Designing a nanobody against Cmr5

The target is Cmr5, a protein associated with the CRISPR type III-B/RAMP module, from Candidatus Verstraetearchaeota. Its binding site is mostly helical, with nonpolar side chains lying among charged ones and polar loops alongside.

Target sequence, possibly one domain of the protein: MSTYDVLRKFAPDASQIVRYVYFKSLARAEQELSPIRNKLLPLGEIGRGFFDAMKGVYVSAKERDKTSFFMKLYRHGDPKEILQMAEKFKNEAFRSTADDYERGFLICWEIMLRTLSSLKEEYPDYPLKDEQPQAAEVKTEEESFEVAPRKKSKEKEKNRSKNKDKDKDKDKD

Starting nanobody, 113 residues: EVQLVESGGGVVQPGGSLRLSCVASRIRSSLRVIAWYRQTPGNQRDWLATIGIGDSTEYADSVKGRFTVSRDNAKNTVYLQMNSLRPEDTALYYCRDQMPLYWGQGTLVTVSS

Computed backbone of the complex, before any changes:
């Protein structure tokens, strides 16, 4: 079985990390990383590249780093352009000069970008939901997708601290 | 593991210039996204500039016009050219690979007389 064939067995895991991050299920994403790491790192450099790409998506979401590659695409990316980028990553992974780490890294990014593109076509507004105050509390389906959506530590503490702080999201849109 | 090494920091007078370097050892593809940050004691790291796919660049307002990020793919190196430096630019400067999300160790820039 070729090294490429072995990596394709992990495509579902890469897609799943993107789905967990997409729907803000970061606790589930984190729980999946350790088992996947244990399966990928023994494959050598190609497995390390693949894992590093998956971890990068999780970390960028956990830190809420708006300047990261993934988070820019997640919030504002166009699905068609994301697919075009996935093709570029695939082509670069198969260039004759790519080493094993780069191949694993770029292949995983191709998979994750295709997953992201599909999610953005189906749920285009979800990434921007946190820009709104919680005026619309009655969320029907999207909230049920999250495994730990606790928008606020189930605080048994009084959340009466009234955060009348502006929450102004000036985030356009 | 991916390792990033910053260099080029030092002491410079106000109005001076420095060029920082960030060398990445593992990814040679032009499909890398590298960003520069800086940090002063007791504060979070502030984003400064990013060079992305296709050598696109983006800058924080606080440094636009004074700092320029560029890349030499043959050397696996990203540069931050800093001009017209001010005392408030004194900080520890980091590069970060924005895709596997690794930090370098930082290089210190001190702007003072």
């Amino acid at each position: 079985m070729s090294t490429y064939d072995v990596l394709r067995k992990f495509a579902p895991d890469a897609s799943q990390i993107v789905r967990y991050v997409y729907f803000k299920s970061l606790a589930r994403a984190e729980q999946e990383l350790s088992p996947i790491r244990n399966k990928l790192l023994p494959l050598g450099e190609i497995g390390r590249g693949f894992f590093d790409a998956m971890k990068g998506v999780y970390v960028s979401a956990k830190e809420r780093d708006k300047t990261s590659f993934f988070m820019k695409l997640y919030r504002h990316g166009d699905p068609k352009e994301i697919l075009q980028m996935a093709e570029k990553f695939k082509n670069e992974a198969f260039r004759s000069t790519a080493d094993d780490y780069e191949r694993g890294f770029l292949i995983c990014w191709e998979i994750m970008l295709r997953t992201l593109s599909s999610l953005k076509e189906e749920y285009p507004d979800y990434p921007l939901k946190d820009e709104q105050p919680q005026a619309a509390e009655v969320k029907t389906e999207e909230e049920s997708f999250e495994v730990a959506p606790r928008k606020k530590s189930k605080e048994k503490e009084k959340n009466r601290s009234k955060n009348k702080d502006k929450d102004k999201d000036k985030d356009k849109d | 593991e991916v390792q990033l090494v910053e260099s080029g920091g030092g002491v410079v007078q106000p109005g001076g210039s420095l060029r920082l370097s960030c060398v990445a050892s593992r990814i040679r593809s032009s499909l890398r996204v590298i960003a520069w940050y800086r940090q002063t004691p007791g504060n979070q790291r502030d984003w400064l500039a990013t060079i992305g796919i296709g050598d696109s660049t983006e800058y924080a307002d606080s440094v636009k016009g004074r700092f320029t990020v560029s890349r030499d793919n043959a050397k696996n190196t990203v540069y931050l050219q800093m001009n017209s430096l001010r005392p408030e630019d004194t900080a520890l400067y980091y590069c970060r690979d924005q895709m596997p999300l690794y930090w370098g160790q930082g290089t210190l820039v001190t702007v003072s007389s």

Residues are numbered sequentially along each chain, without an antibody numbering scheme. All structures and binding changes here are computed predictions, not laboratory measurements.

In the starting model, the nanobody's CDR1 loop lies against target Glu92, Tyr101 and Glu102, CDR2 meets target Phe69 and Lys72, and CDR3 reaches from target Trp109 to Val59. Every swap is in the binder, and each design is built on and compared with the baseline, the best design so far.

1. With R26G, I27D, L31V and V33F, the complex is predicted to weaken greatly. In the baseline, CDR1's Arg26 forms a salt bridge with target Glu45, while binder Ile27, Leu31 and Val33 lie against target Phe105, Phe89 and Phe69, respectively. The variant cannot be placed reliably, so we cannot tell which disruption matters.

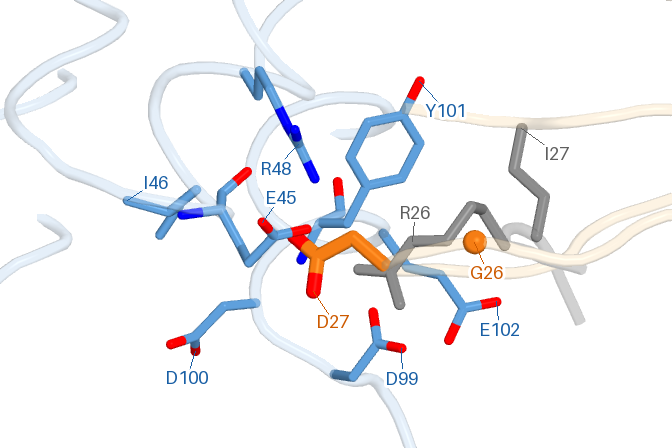
R26G and I27D laid onto the earlier pose near target Glu45, Arg48 and Tyr101, with old side chains gray, new ones orange and target residues blue. The close-ups each come from a single predicted structure, whose polar contacts are dashed; a bond that most other predictions lack is treated as absent in the text.

2. Introducing V33I, I53F, G54T and E58D lowers the predicted affinity. Binder Ile33 and Phe53 still touch target Phe69, and Thr54 finds no lasting partner. Asp58, shorter than the glutamate it replaces in CDR2, loses the salt bridge to target Lys72. The binder also shifts, taking its Leu31 off target Phe89. Either loss could contribute.

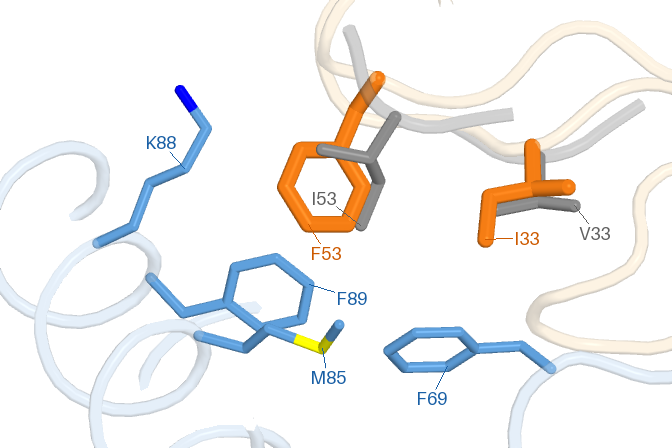
I53F and V33I with target Phe69, Met85, Lys88 and Phe89.

3. E58D, R96S, L101P and Y102I seem, in the model, to hurt binding badly. The old CDR3 paired Arg96 with target Glu63 and Asp65, rested Leu101 on target Val59, and hydrogen-bonded Tyr102 to target Asp52. Serine has no charge and proline constrains the backbone, but without a trustworthy pose these remain possible explanations only.

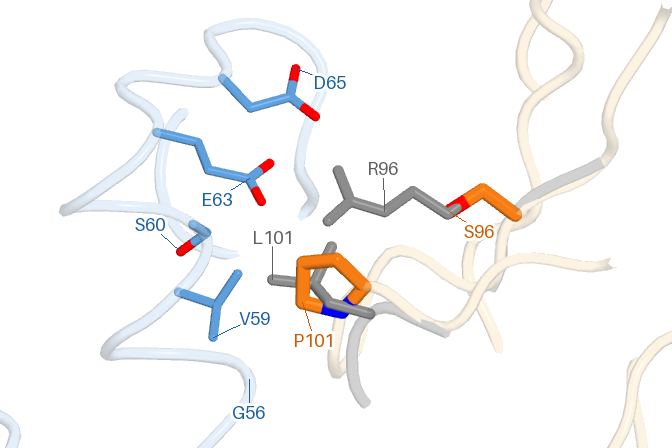
L101P and R96S laid onto the earlier pose beside target Val59, Ser60, Glu63 and Asp65.

4. The R26T, P100A, L101Y design outperforms the baseline in predicted binding. Binder Tyr101 keeps leucine's packing on target Gly56, Val59 and Ser60 and adds a hydrogen bond to target Asp65, as does binder Gln98. Thr26 gives up the bridge to target Glu45, and Ala100 only grazes target Phe105, where proline sat snugly. Credit cannot be divided among the swaps, and all three enter the baseline.

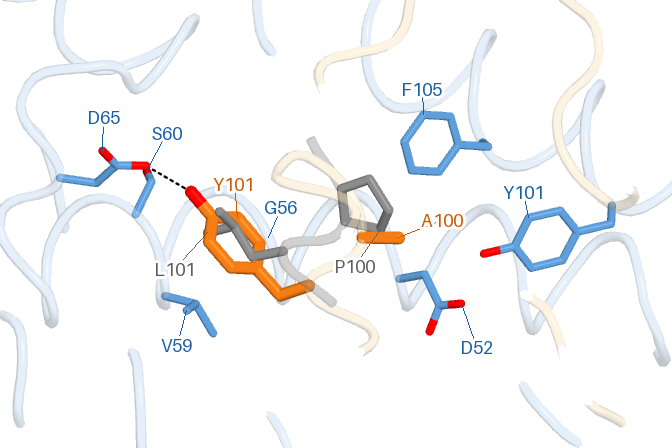
L101Y and P100A with target Val59, Ser60, Asp65 and Phe105.

5. With I53F, M99A and Y101L, affinity probably sinks far below the baseline. Binder Met99 reached across target Phe69, Phe89, Phe105 and Trp109; Ala99 no longer reaches Phe89. Binder Phe53 adds contact with target Met85, while Leu101 cannot hydrogen-bond to target Asp65. Underfilling the aromatic cluster is a plausible cause, though M99A is not tested alone.

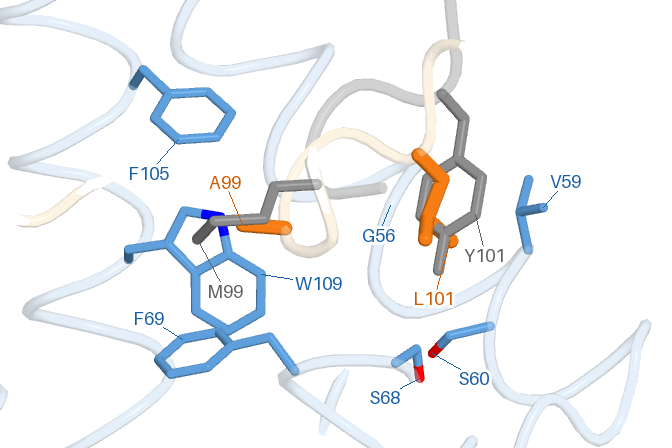
Y101L and M99A with target Val59, Ser60, Phe69, Phe105 and Trp109.

6. For V33Y with I53V, the prediction is unfavorable. Binder Tyr33 presses on target Phe69, which valine only brushed, and hydrogen-bonds to target Lys72. However, the smaller Val53 loses isoleucine's hold on target Phe69 and Phe89, and the pose moves, pulling binder Leu31 from Phe89 too. The new polar contact apparently does not repay the lost packing.

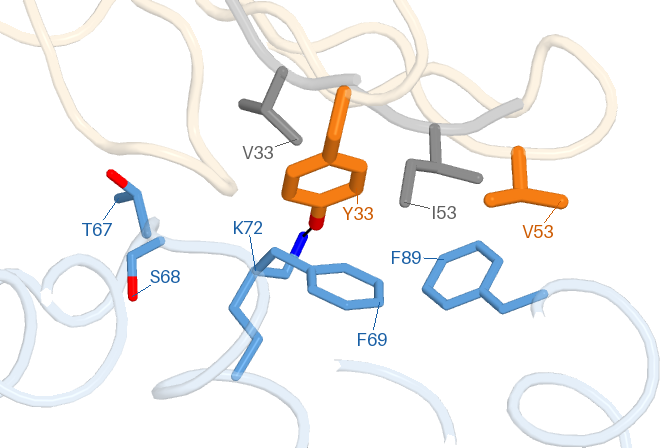
V33Y and I53V with target Phe69, Lys72 and Phe89.

7. Owing to L31F and V33F, the modelled complex weakens. Binder Phe31 keeps leucine's partners, target Phe89, Glu92 and Leu106, and adds Lys88, while Phe33 settles on target Phe69. Yet the binder shifts and its Ile53 leaves Phe69. Larger rings may displace a neighbor that already fits.

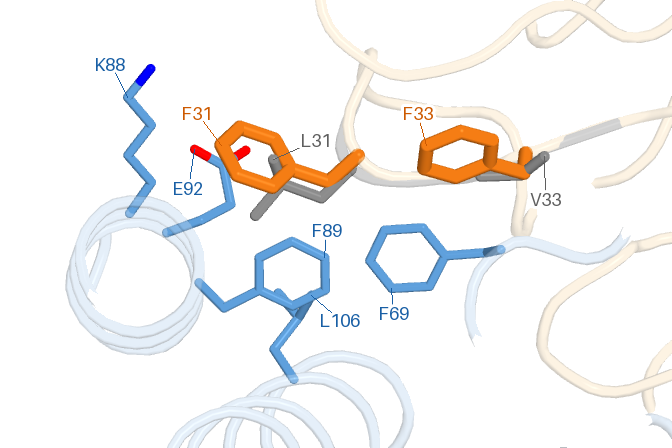
L31F and V33F, with the old binder laid onto the new pose, near target Phe69, Phe89 and Leu106.

8. Introducing I53F and A100D decreases the expected affinity. Binder Phe53 again adds target Met85 to isoleucine's contacts. Asp100, like the alanine before it, only skims the surface, but now puts a charge near target Phe105. Binder Gln98 and Tyr101 both lose their hydrogen bonds to target Asp65, suggesting that CDR3 is disturbed.

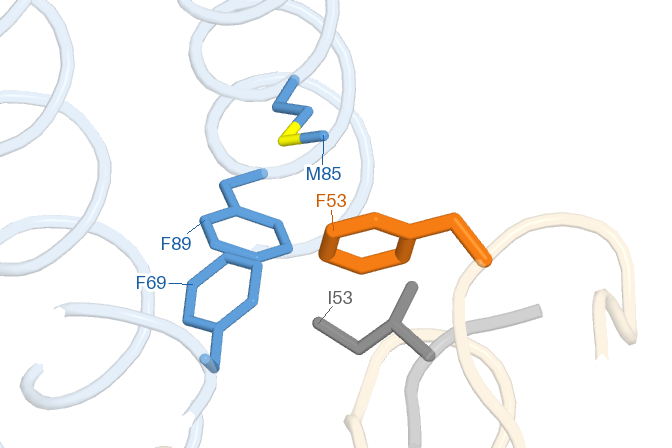
I53F with target Phe69, Met85 and Phe89.

9. E58S, A100P and Y101A appear to hurt computed binding severely. Binder Ser58 loses the bridge to target Lys72, and Pro100 makes only glancing contact. Ala101 retains target Val59 but not Gly56, Ser60 or Asp65, and the pose shifts. Trimming side chains in both CDR2 and CDR3 probably removes too much support.

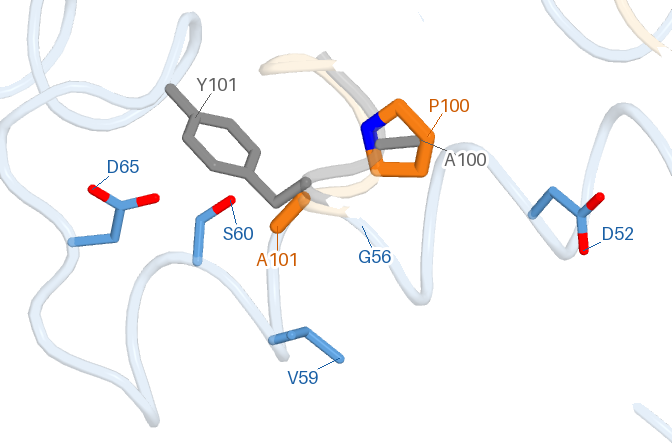
Y101A and A100P, with the old binder laid onto the new pose, near target Gly56, Val59, Ser60 and Asp65.

10. The S29T, L31F, T50P, Y101K design is predicted to underperform the baseline. Binder Lys101 trades tyrosine's hydrogen bond to target Asp65 for a salt bridge. But as the pose shifts, Thr29 loses serine's hydrogen bonds to target Glu92 and Glu102, and Phe31 misses target Leu106. Pro50 drops a faint contact with target Thr67. The CDR1 losses may outweigh the new charge pair.

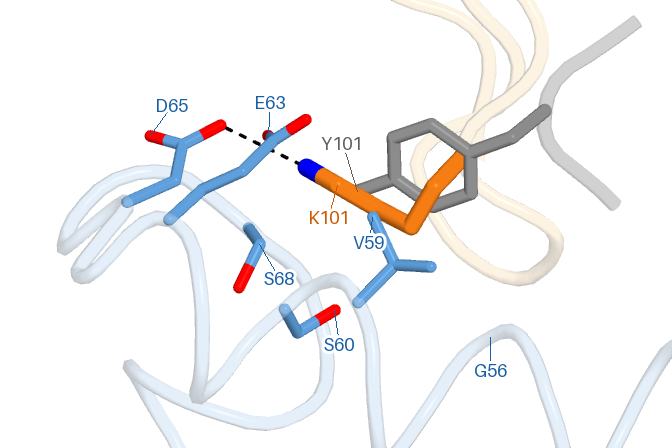
Y101K with target Val59, Ser60, Glu63 and Asp65.

11. Affinity probably falls below the baseline with I27R, V33I and I53N. Binder position 27 is marginal before and after, and Ile33 sits more firmly on target Phe69. Asn53, in a shifted pose, leaves Phe69 and scarcely meets target Phe89. A polar amide is likely a poor substitute for isoleucine against these rings.

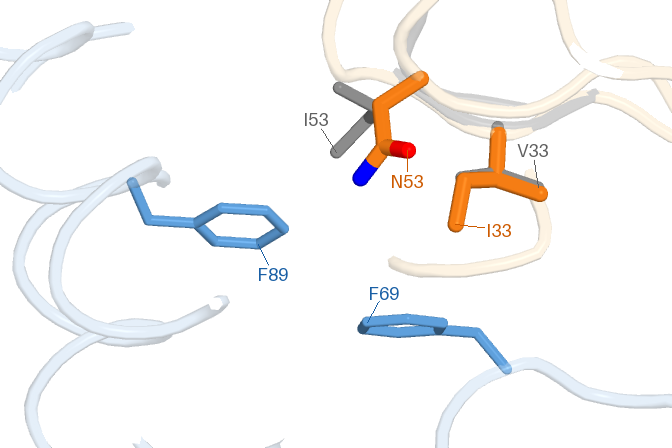
I53N and V33I, with the old binder laid onto the new pose, near target Phe69 and Phe89.

12. The prediction for R28K, E58K and M99Y is strongly unfavorable. Binder Lys28 loses arginine's bridge to target Asp99, and Lys58 reverses the charge that paired with target Lys72. Binder Tyr99 touches the same aromatics as methionine, but the pose shifts and binder Tyr102 leaves target Asp52. Both lost charge pairing and a stiffer, bulkier residue 99 are suspects.

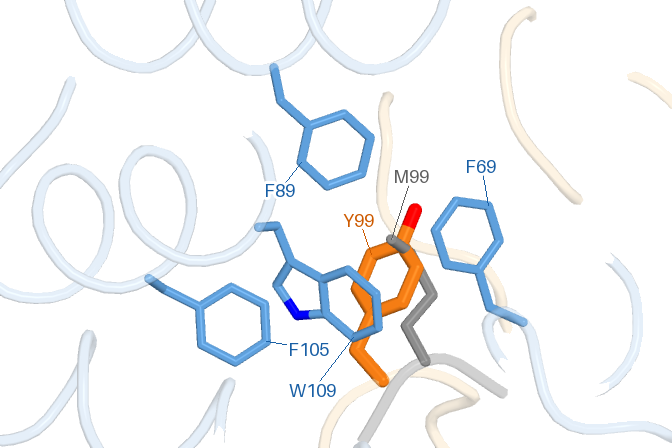
M99Y, with the old binder laid onto the new pose, among target Phe69, Phe89, Phe105 and Trp109.

13. With R28P and L31Q, the complex is expected to weaken. Binder Pro28 has neither arginine's charge for target Asp99 nor a backbone NH, and the backbone hydrogen bond to target Glu102 disappears. Gln31 stays on target Phe89 and Glu92 but loses Leu106, a nonpolar partner that presumably prefers leucine.

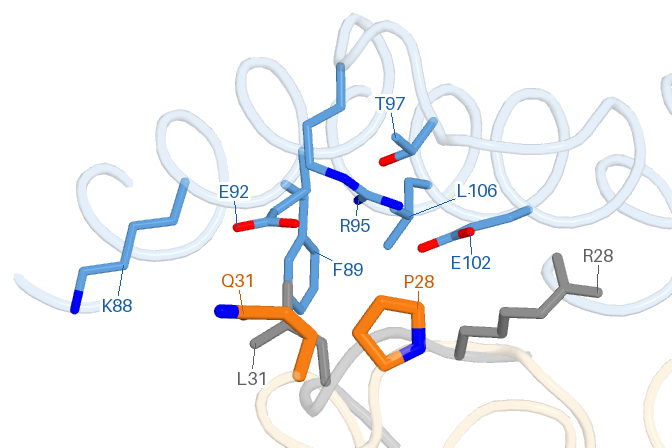
L31Q and R28P with target Phe89, Glu92, Glu102 and Leu106.

14. Introducing I27Q and Y101L increases the predicted affinity. The swapped residues explain little: binder Gln27 remains peripheral, and Leu101 keeps target Val59 and Ser60 while losing Gly56 and Asp65. The gain may come from the shifted pose, in which binder Arg32 pairs with target Glu102 and framework Tyr37 hydrogen-bonds to target Asp65 and Thr67. Both swaps are kept. Y101L also appeared in design 5, which points to the other swaps there.

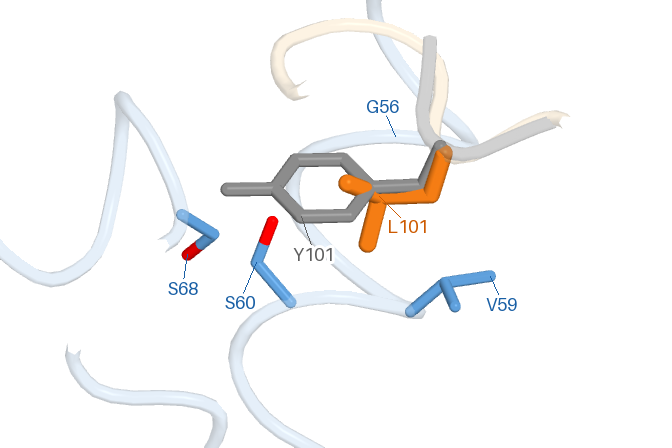
Y101L, with the old binder laid onto the new pose, near target Gly56, Val59 and Ser60.

15. S29N and L31Y seem to hurt modelled binding. Binder Ser29 hydrogen-bonded to target Glu102 through both side chain and backbone, whereas Asn29 holds nothing steadily. Tyr31 touches target Phe89 and Glu92, just as leucine did. As in design 10, enlarging the serine appears costly, although position 31 changes both times too.

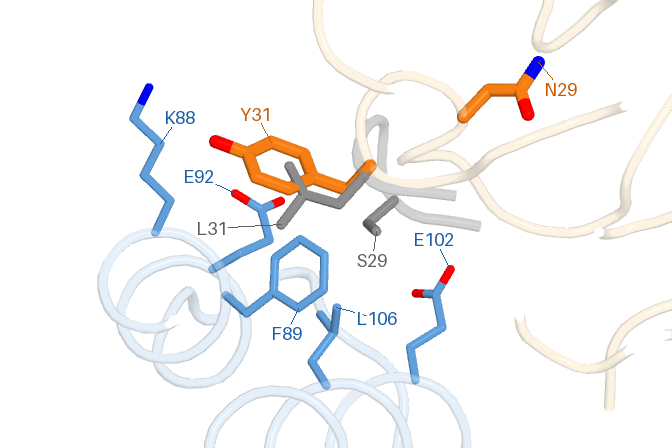
L31Y and S29N with target Phe89, Glu92 and Glu102.

16. In predicted binding, the T26R, I34L, Q98N, Y102F design surpasses the baseline. Binder Arg26 recovers its bridge to target Glu45 and its packing on target Tyr101. Binder Phe102 rests on target Asp52, where tyrosine had lost its hold. Asn98 has fewer contacts than glutamine but keeps the hydrogen bonds to the target backbone at Thr67 and Phe69. Position 34 stays off the interface. The regained contacts may explain the gain, and all four swaps carry forward.

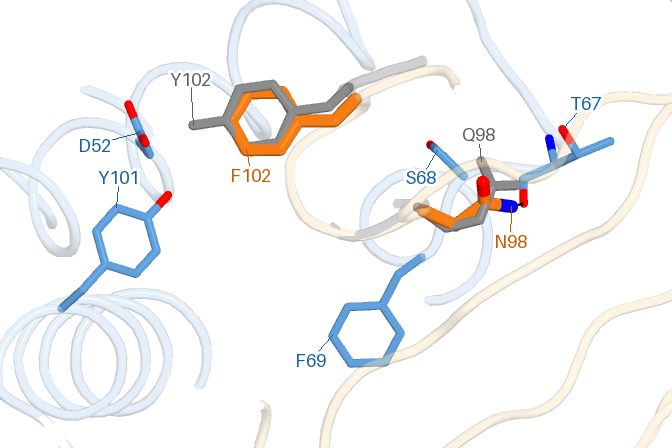
Q98N and Y102F with target Asp52, Thr67, Phe69 and Tyr101.

17. With L31I and T50E, affinity probably stays level with the baseline. Binder Ile31 matches leucine's contacts with target Phe89, Glu92 and Leu106. Glu50 forms a salt bridge with target Lys72, which threonine barely reached. It may add little because binder Glu58 already serves that lysine. Neither swap is kept.

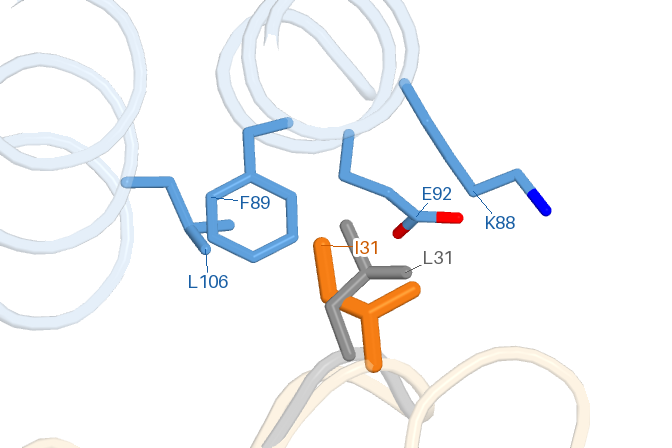
L31I in design 17 with target Lys88, Phe89, Glu92 and Leu106.

18. Pairing L31I with L101D is predicted to be unfavorable. Binder Ile31 again preserves leucine's contacts. Asp101 keeps target Val59, loses Ser60, and brings a negative charge close to target Glu63. Since L31I was tolerated in design 17, the aspartate is the likelier cause, probably through repulsion and poorer packing.

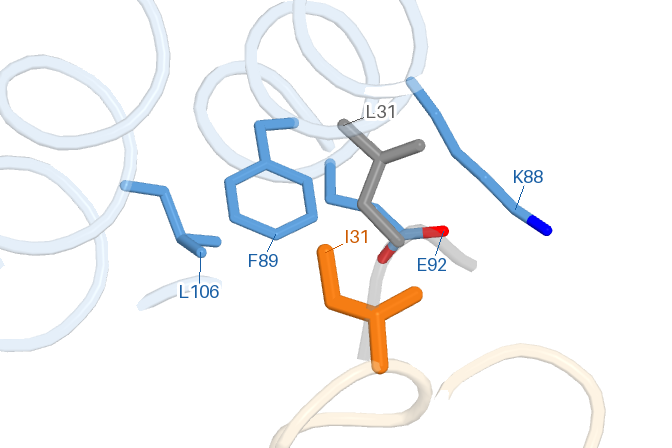
L31I in design 18 with target Lys88, Phe89, Glu92 and Leu106.

Design 16 is the best overall, with a confidently modelled interface and predicted binding far better than the start. It carries I27Q, I34L, Q98N, P100A and Y102F, while positions 26 and 101 have returned to arginine and leucine.

Final sequence: EVQLVESGGGVVQPGGSLRLSCVASRQRSSLRVLAWYRQTPGNQRDWLATIGIGDSTEYADSVKGRFTVSRDNAKNTVYLQMNSLRPEDTALYYCRDNMALFWGQGTLVTVSS

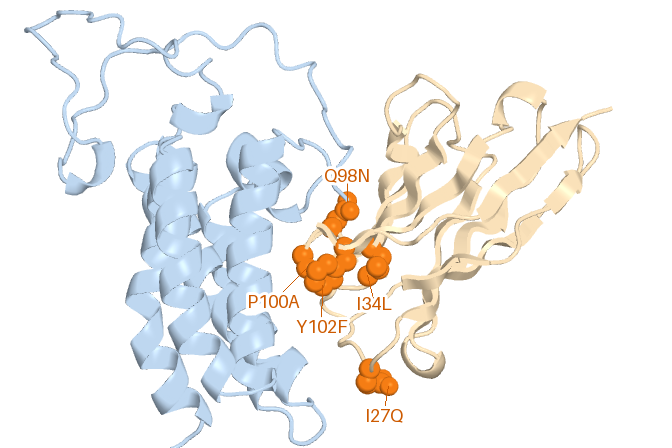
The final complex, with the target pale blue, the binder pale orange and side chains that differ from the start as orange spheres.

What does this target want? The predictions favor covering its nonpolar patch, formed by Phe69, Met85, Phe89, Phe105, Leu106 and Trp109, with medium-sized nonpolar side chains: binder Met99, Ile53, Val33, and leucine or isoleucine at 31. Binder position 101 takes leucine or tyrosine against target Val59 and Ser60, with alanine at 100 and phenylalanine at 102 on either side.

Around this core, the predictions favor complementary charges: binder Arg26 for target Glu45, Arg32 for Glu102, Glu58 for Lys72 and Arg96 for Asp65. They also favor a small Ser29 bonding to target Glu102 and an amide residue at 98 beside the target's Thr67 loop.

Because swaps always came in groups, the cautions are inferences. The predictions argue against aromatic rings at binder positions 31, 33 and 53, a smaller or polar residue at 53, replacing Met99, Ser29, Arg28 or Glu58, and aspartate at 100 or 101. An added contact is no guarantee of better predicted binding, especially when it unseats a neighbor.